Nanobody edits against bacterial ribonuclease P protein

The starting design is a nanobody that lies across the protein component of bacterial ribonuclease P, touching it with all three CDR loops and part of its framework. All structures and outcomes here are computed predictions, and none comes from an assay.

Target: MSEALKKTSRLLEKADYEHVFKKGLRHHGKYFLVIVCPNELETARVGVVVSRKVSPRAVVRNQIKRQIRESFRRKKNLLKGLDFVVVAKNAAAGIDRLTLRSSLESYWRKNSDNVY

Starting design: QVQLVESGGGVVQPGRSLRLSCAASGSTSNIYRSGWYRQAPGKQRELVASIRSSNGRTNYADSVKGRFTISRDNSKNTMYLQMNSLKPEDTAVYYCYAVALLRDSSGNWFPYIYWGQGTQVTVSS

Computed backbone of the complex, before any changes:
């Protein structure tokens, strides 16, 4: 069973999203905008934004959200103390799951994957 | 860029102590968190201890709490792991790590994790 990302690792409050959007450091990729901001916690948190402009179909939006959360879940222990907001760009719609996964893994994978 | 060099590993008997050092050089001002991971044979790498640059707040794995102490000497850019009351299950390769927020040449920000090469700690009778 693939457990959903635990609530303690999700960015749930509007104020937390607003803080990350206002103060966070931006990384623009082809399919995603990723914004990162230090927090004062001993956990890593992710907020996921997939608007109707990306797709009017909820099933498509939820598939993209699931890919983001799954990718984050695998790396969160290395990213403790950081809040992330991941915003899907319109180009993320209609792209196969393997390509989306590669794009997300390329972001998290940079130097965090060099030593297991 | 940051380079991390570990030292202080070795072979010791159970109940003894070791002190690991991690010397950092380069552009260390962007580091916001550093610490130690370990990997035992046949196991996944696990967090041992971490220390936050901004306020010195520490965090420990339950298995080492009360026995291990992480500290930092800012004048030497060196982080330490004091390992007391060592047990055979502490046998592992110990890696220091540091997390920074860096900017690439395109102006994009990303988290970047520096790793040391590892130092072996063996606890055996």
């Amino acid at each position: 069973m693939s457990e959903a990302l635990k609530k303690t690792s999700r960015l749930l409050e509007k104020a937390d999203y607003e803080h990350v959007f206002k103060k966070g450091l931006r990384h623009h990729g082809k399919y995603f905008l990723v914004i990162v901001c230090p927090n004062e916690l001993e956990t890593a948190r992710v907020g996921v934004v997939v608007s109707r402009k990306v797709s009017p179909r909820a099933v498509v939006r939820n598939q993209i959200k699931r890919q983001i959360r799954e990718s984050f879940r695998r790396k969160k222990n290395l990213l403790k103390g950081l809040d992330f907001v991941v915003v899907a760009k319109n180009a993320a719609a209609g792209i196969d799951r393997l390509t989306l996964r590669s794009s997300l893994e390329s972001y998290w994978r940079k130097n965090s994957d060099n030593v297991y | 860029q940051v380079q991390l060099v570990e030292s202080g590993g070795g072979v010791v008997q159970p109940g003894r102590s070791l002190r690991l050092s991690c010397a950092a050089s380069g552009s260390t001002s962007n580091i916001y968190r550093s610490g130690w991971y370990r990997q035992a044979p046949g196991k996944q790498r696990e967090l041992v201890a971490s220390i936050r640059s901004s306020n010195g707040r520490t965090n420990y794995a339950d298995s080492v709490k009360g026995r291990f102490t992480i500290s930092r000497d800012n004048s030497k850019n060196t982080m330490y792991l004091q390992m007391n009351s060592l047990k055979p299950e502490d046998t592992a390769v110990y890696y220091c790590y540091a997390v920074a927020l860096l900017r690439d040449s395109s102006g994009n920000w990303f988290p970047y994790i520096y790793w040391g090469q590892g130092t072996q700690v063996t606890v055996s009778s």

Numbering is sequential along each chain, not an antibody scheme. The binder's R33 in CDR1 and R52 in CDR2 form salt bridges with target E42, in an acidic loop. In CDR3, binder L101 rests on target L25, V36, P38 and L82, binder N108 and W109 hydrogen-bond to the backbone of the target strand at H28 and R26, and binder P111 sits against target L79, F84 and Y107. Each variant is compared with its parent, the best design so far. Edits are always to the binder, and their contact partners belong to the target.

The variant with R33->S and Y112->K is predicted to bind more weakly than the parent. R33 has the salt bridge with target E42 and a hydrogen bond to the K80 backbone, while Y112, in CDR3, only grazes target N111. Serine is likely too short for either bond, but the variant has no reliable placement, leaving the cause open.

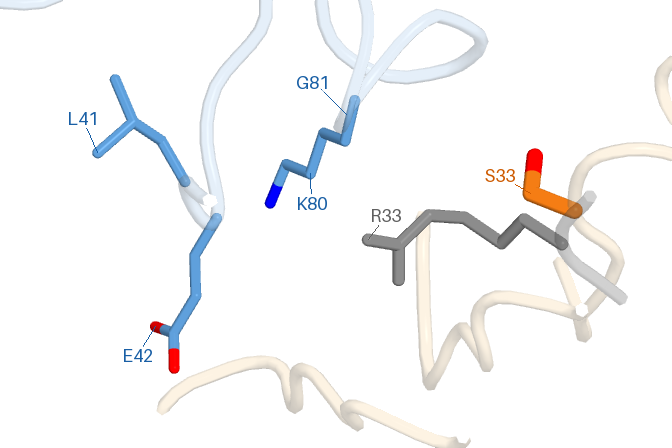
R33->S near target E42 and K80, with the old side chain gray, the new one orange and target residues blue. The close-ups each come from a single predicted structure, whose polar contacts are dashed; only those that persist from model to model count as bonds in the text.

R57->I with P111->G scores below the parent. R57, in CDR2, hydrogen-bonds to the backbone of target E40, and P111 lies on target L79, F84 and Y107. No dependable pose emerges. Isoleucine has no side-chain donor, and glycine gives up proline's nonpolar ring and stiffness, so either edit could matter.

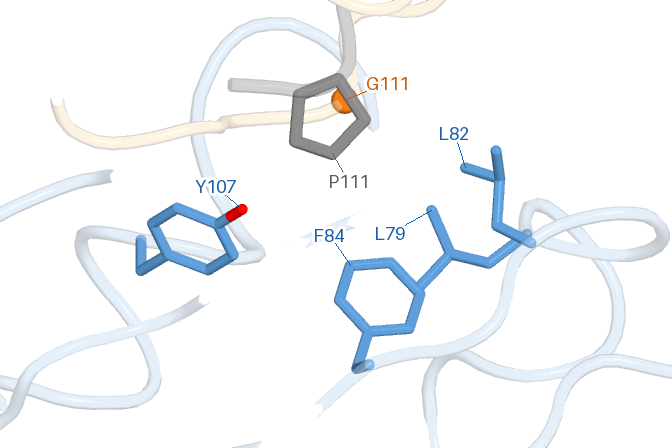
P111->G laid onto the parent's pose, beside target L79, F84 and Y107.

With R57->H, V99->F and Y112->N, predicted affinity is far lower. Binder V99, in CDR3, and Y112 only brush target L78 and N111. Histidine may not reach the E40 backbone as arginine does, and phenylalanine may crowd the loop, but the new contacts cannot be modelled with confidence.

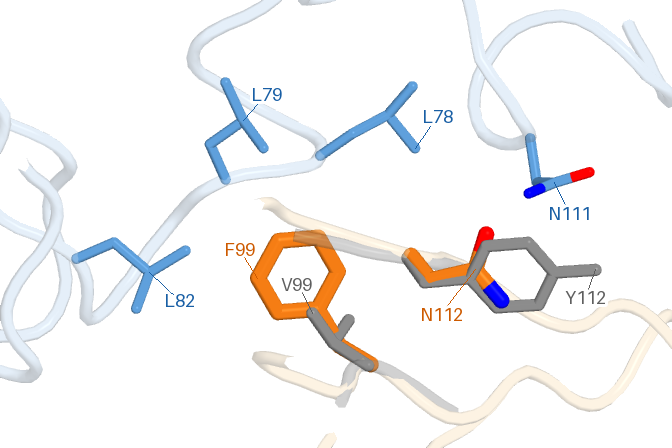
Y112->N and V99->F laid onto the parent's pose, near target L78 and N111.

R52->F with I113->D is predicted to bind more tightly and becomes the parent. Position 52 trades its salt bridge and its bonds to the target N39 and L41 backbone for a ring lying against target E40, L41, E42 and G81. Binder S50 and S54 gain hydrogen bonds to E42 and E40, which suggests the loop accepts a flat cover with polar partners alongside. In CDR3, D113 loses isoleucine's hold on target L78 and just skims N111 and S112. Neither edit's share is isolated.

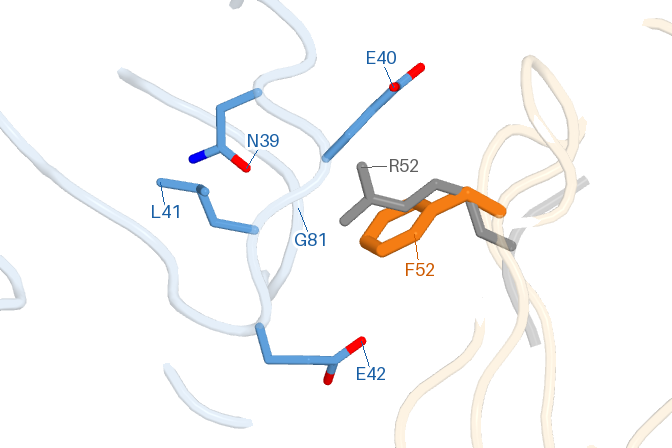
R52->F at target N39, E40, L41, E42 and G81.

R33->K plus N55->S is inferior by the score. Lysine keeps the charge but loses the salt bridge to target E42, retaining only faint contact with K80. In CDR2, S55 still hydrogen-bonds to target E40 but lacks asparagine's wider contact with it. An unpaired positive charge near K80 may contribute.

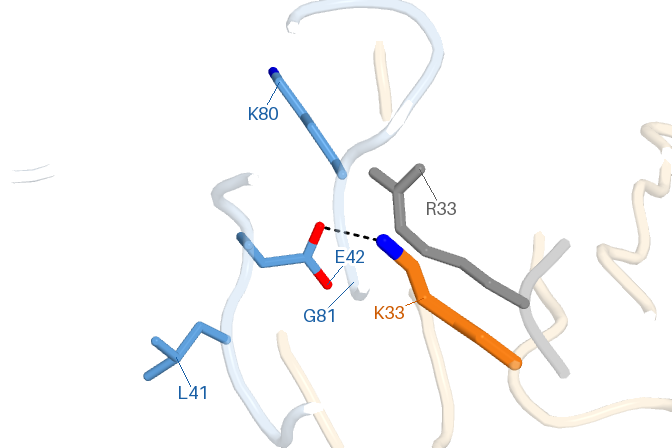
R33->K near target E42 and K80.

Combining R33->N, W109->Y and D113->I leaves predicted affinity about level, and the parent stays. N33 drops the salt bridge to target E42 but also removes a like charge beside K80. Y109 keeps the backbone bond to target R26 and the contact with L25, losing its other contact with R26. I113 regains target L78. Losses and gains may cancel.

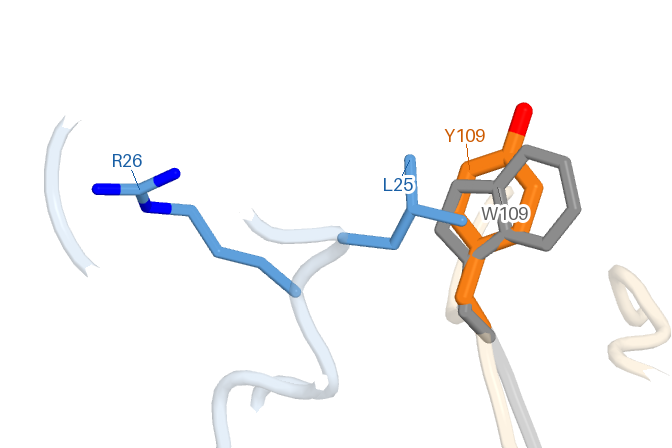
W109->Y beside target L25 and R26.

R33->V together with F110->S is expected to hurt. V33 makes no lasting contact with the target. The binder's F110 ring, in CDR3, spans target H27, Y107 and K110, whereas serine reaches only K110, plausibly leaving that surface underfilled. Binder F52 also slips off target E40 and L41.

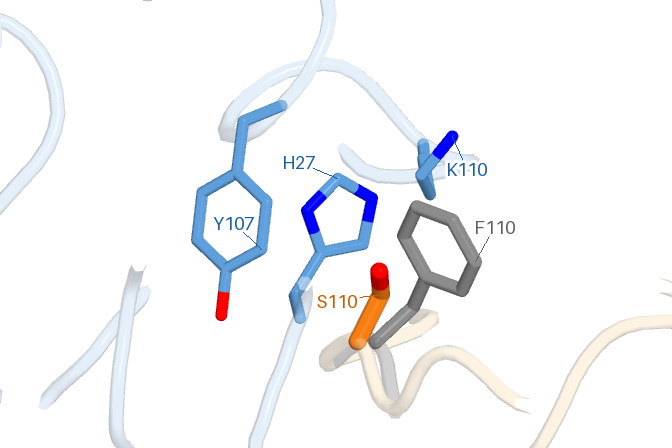
F110->S beside target H27, Y107 and K110.

The variant carrying N59->Q, N108->Q and P111->K scores far below the parent. Binder N59, in CDR2, hydrogen-bonds to target E42, N108 to the H28 backbone, and P111 rests on L82. The variant's placement is uncertain. Longer amides may overshoot their partners, and lysine puts a charge on a nonpolar spot.

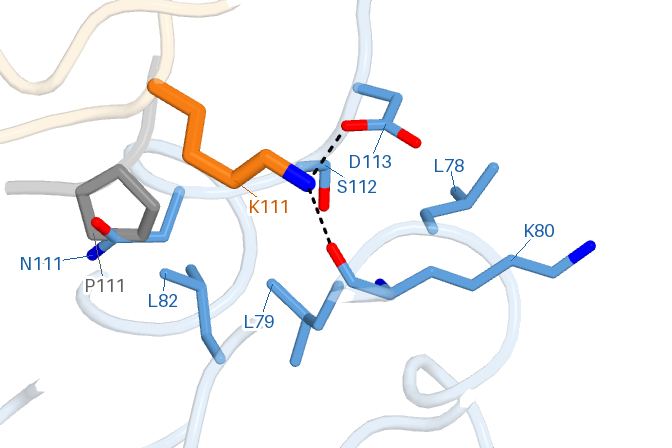
P111->K near target L79, K80 and L82.

S54->W with N55->D is predicted to bind much more weakly. Both original CDR2 side chains hydrogen-bond to target E40. No trustworthy pose is found, but aspartate would face a like charge, and tryptophan may be too bulky for the turn.

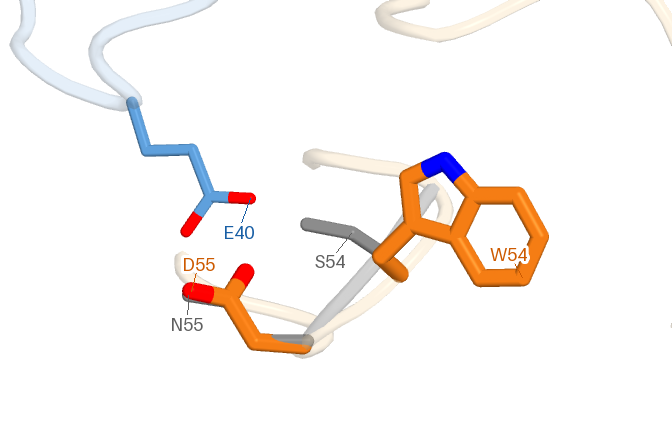
S54->W and N55->D laid onto the parent's pose at target E40.

R33->L plus V99->S is superior by the score, and both edits carry forward. L33 gives up the salt bridge to target E42 and only grazes K80, while neither valine nor serine at 99 holds a contact. The contacts do not explain the gain. Relief of repulsion from K80 is possible, but the other uncharged replacements at 33 came in variants that did not improve.

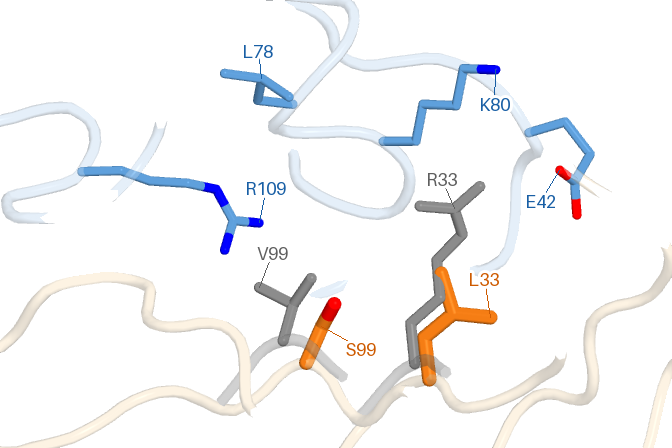
R33->L and V99->S near target E42, L78, K80 and R109.

For F110->L with P111->V, predicted affinity is much lower. The parent's pair covers target L79, Y107 and K110. In the variant the pose shifts, with L110 on target N111 and V111 on K110, bonding to the N111 backbone. Binder N108 and W109 lose their bonds to the target strand, suggesting that the original pair helps keep CDR3 aligned.

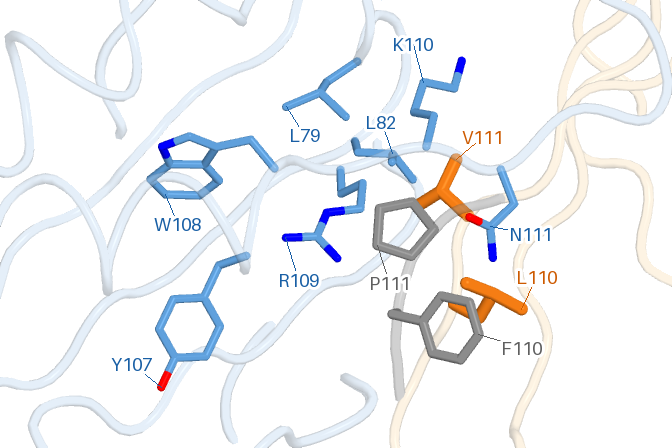
P111->V and F110->L near target L79, Y107, K110 and N111.

S54->G, L102->N and F110->W together score above the parent and replace it. Binder W110 keeps target Y107 and K110 and adds H27, S106 and R109, so the larger ring appears to bridge strand and helix. G54 and N55 now bond to target E40 through their backbones. Position 102, in CDR3, has no persistent contact before or after. Tryptophan is a plausible source of the gain, though not tested alone.

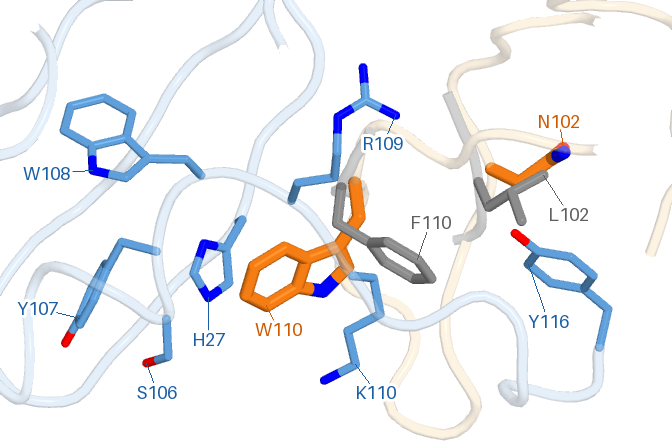
F110->W and L102->N, with target H27, S106, Y107, R109 and K110.

Y32->F with W110->F is expected to hurt badly. In CDR1, F32 still lies on target P38, G81 and L82, but without the hydroxyl it loses the hydrogen bond to target R109. Binder F110 keeps target H27, Y107 and K110 but loses S106 and R109. Both edits withdraw from R109, which may explain the size of the drop.

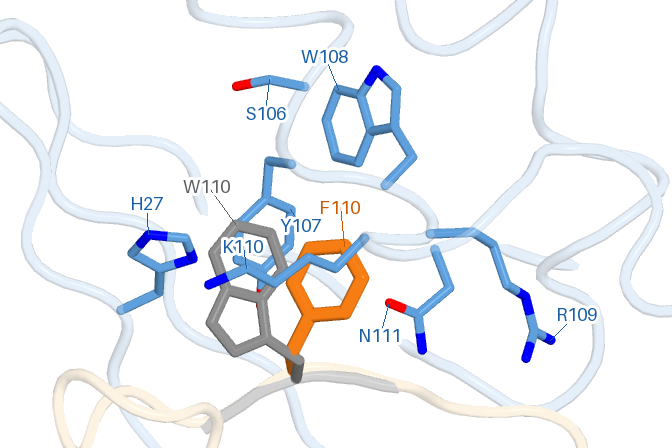
W110->F beside target H27, S106, Y107, R109 and K110.

S99->E with P111->W is far inferior by the score. Binder S99 lightly touches target R109, while P111 rests on L82 and R109 and shares a backbone bond with K110. Glutamate might in principle pair with R109, but no convincing pose results. The larger side chains may not fit beneath the loop.

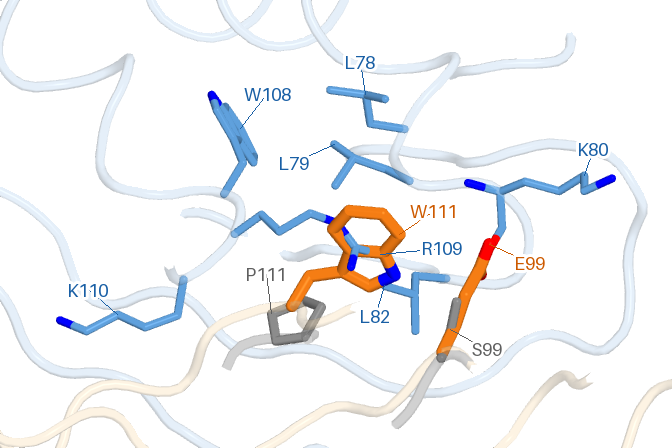
P111->W and S99->E laid onto the parent's pose, near target L82, R109 and K110.

F52->Y with R57->G is predicted to bind far more weakly. Y52 gains a hydrogen bond to the target L41 backbone and stays on L41 and E42, but leaves E40 and G81. G57 loses arginine's bond to the E40 backbone. Both changes probably loosen the hold on the acidic loop.

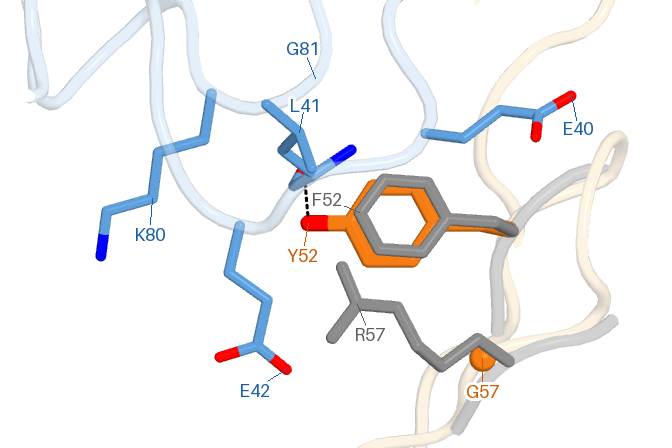
F52->Y and R57->G at target E40, L41, E42 and G81.

The best design overall carries R33->L, R52->F, S54->G, V99->S, L102->N, F110->W and I113->D. It scores far above the start, and its predicted interface is moderately confident.

Final design: QVQLVESGGGVVQPGRSLRLSCAASGSTSNIYLSGWYRQAPGKQRELVASIFSGNGRTNYADSVKGRFTISRDNSKNTMYLQMNSLKPEDTAVYYCYASALNRDSSGNWWPYDYWGQGTQVTVSS

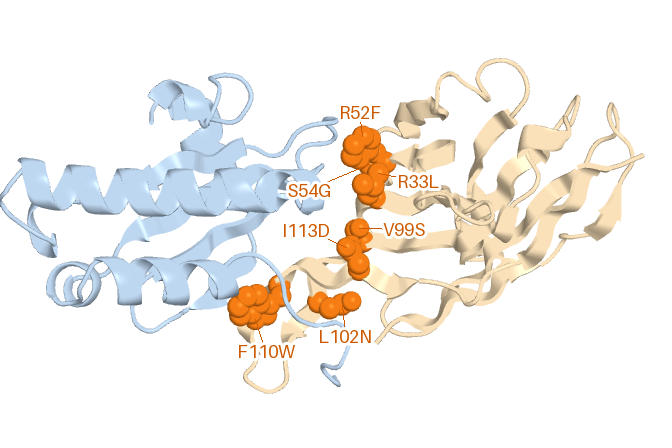
The final complex, with the target pale blue, the binder pale orange and side chains that differ from the start as orange spheres.

The predictions favor aromatic cover at two sites, with the caveat that edits always came in groups: phenylalanine at binder 52 over target E40 to E42, and tryptophan at binder 110 between target H27 and the S106 to K110 stretch. Around target E40, they favor a small residue at binder 54, asparagine at 55 and arginine at 57. Binder Y32 offers a ring to target P38 and L82 and a hydroxyl to R109, and in the final model binder D113 and D104 pair with target R109 and K110. Binder L101 supplies nonpolar contact, N108 and an aromatic at 109 hold the target strand, and position 33 can do without a positive charge.

The predictions disfavor replacing binder P111 or R57, since every variant that does so scores lower. They also argue against shrinking binder 110, adding bulk at 54 or 99, and placing an acid next to target E40.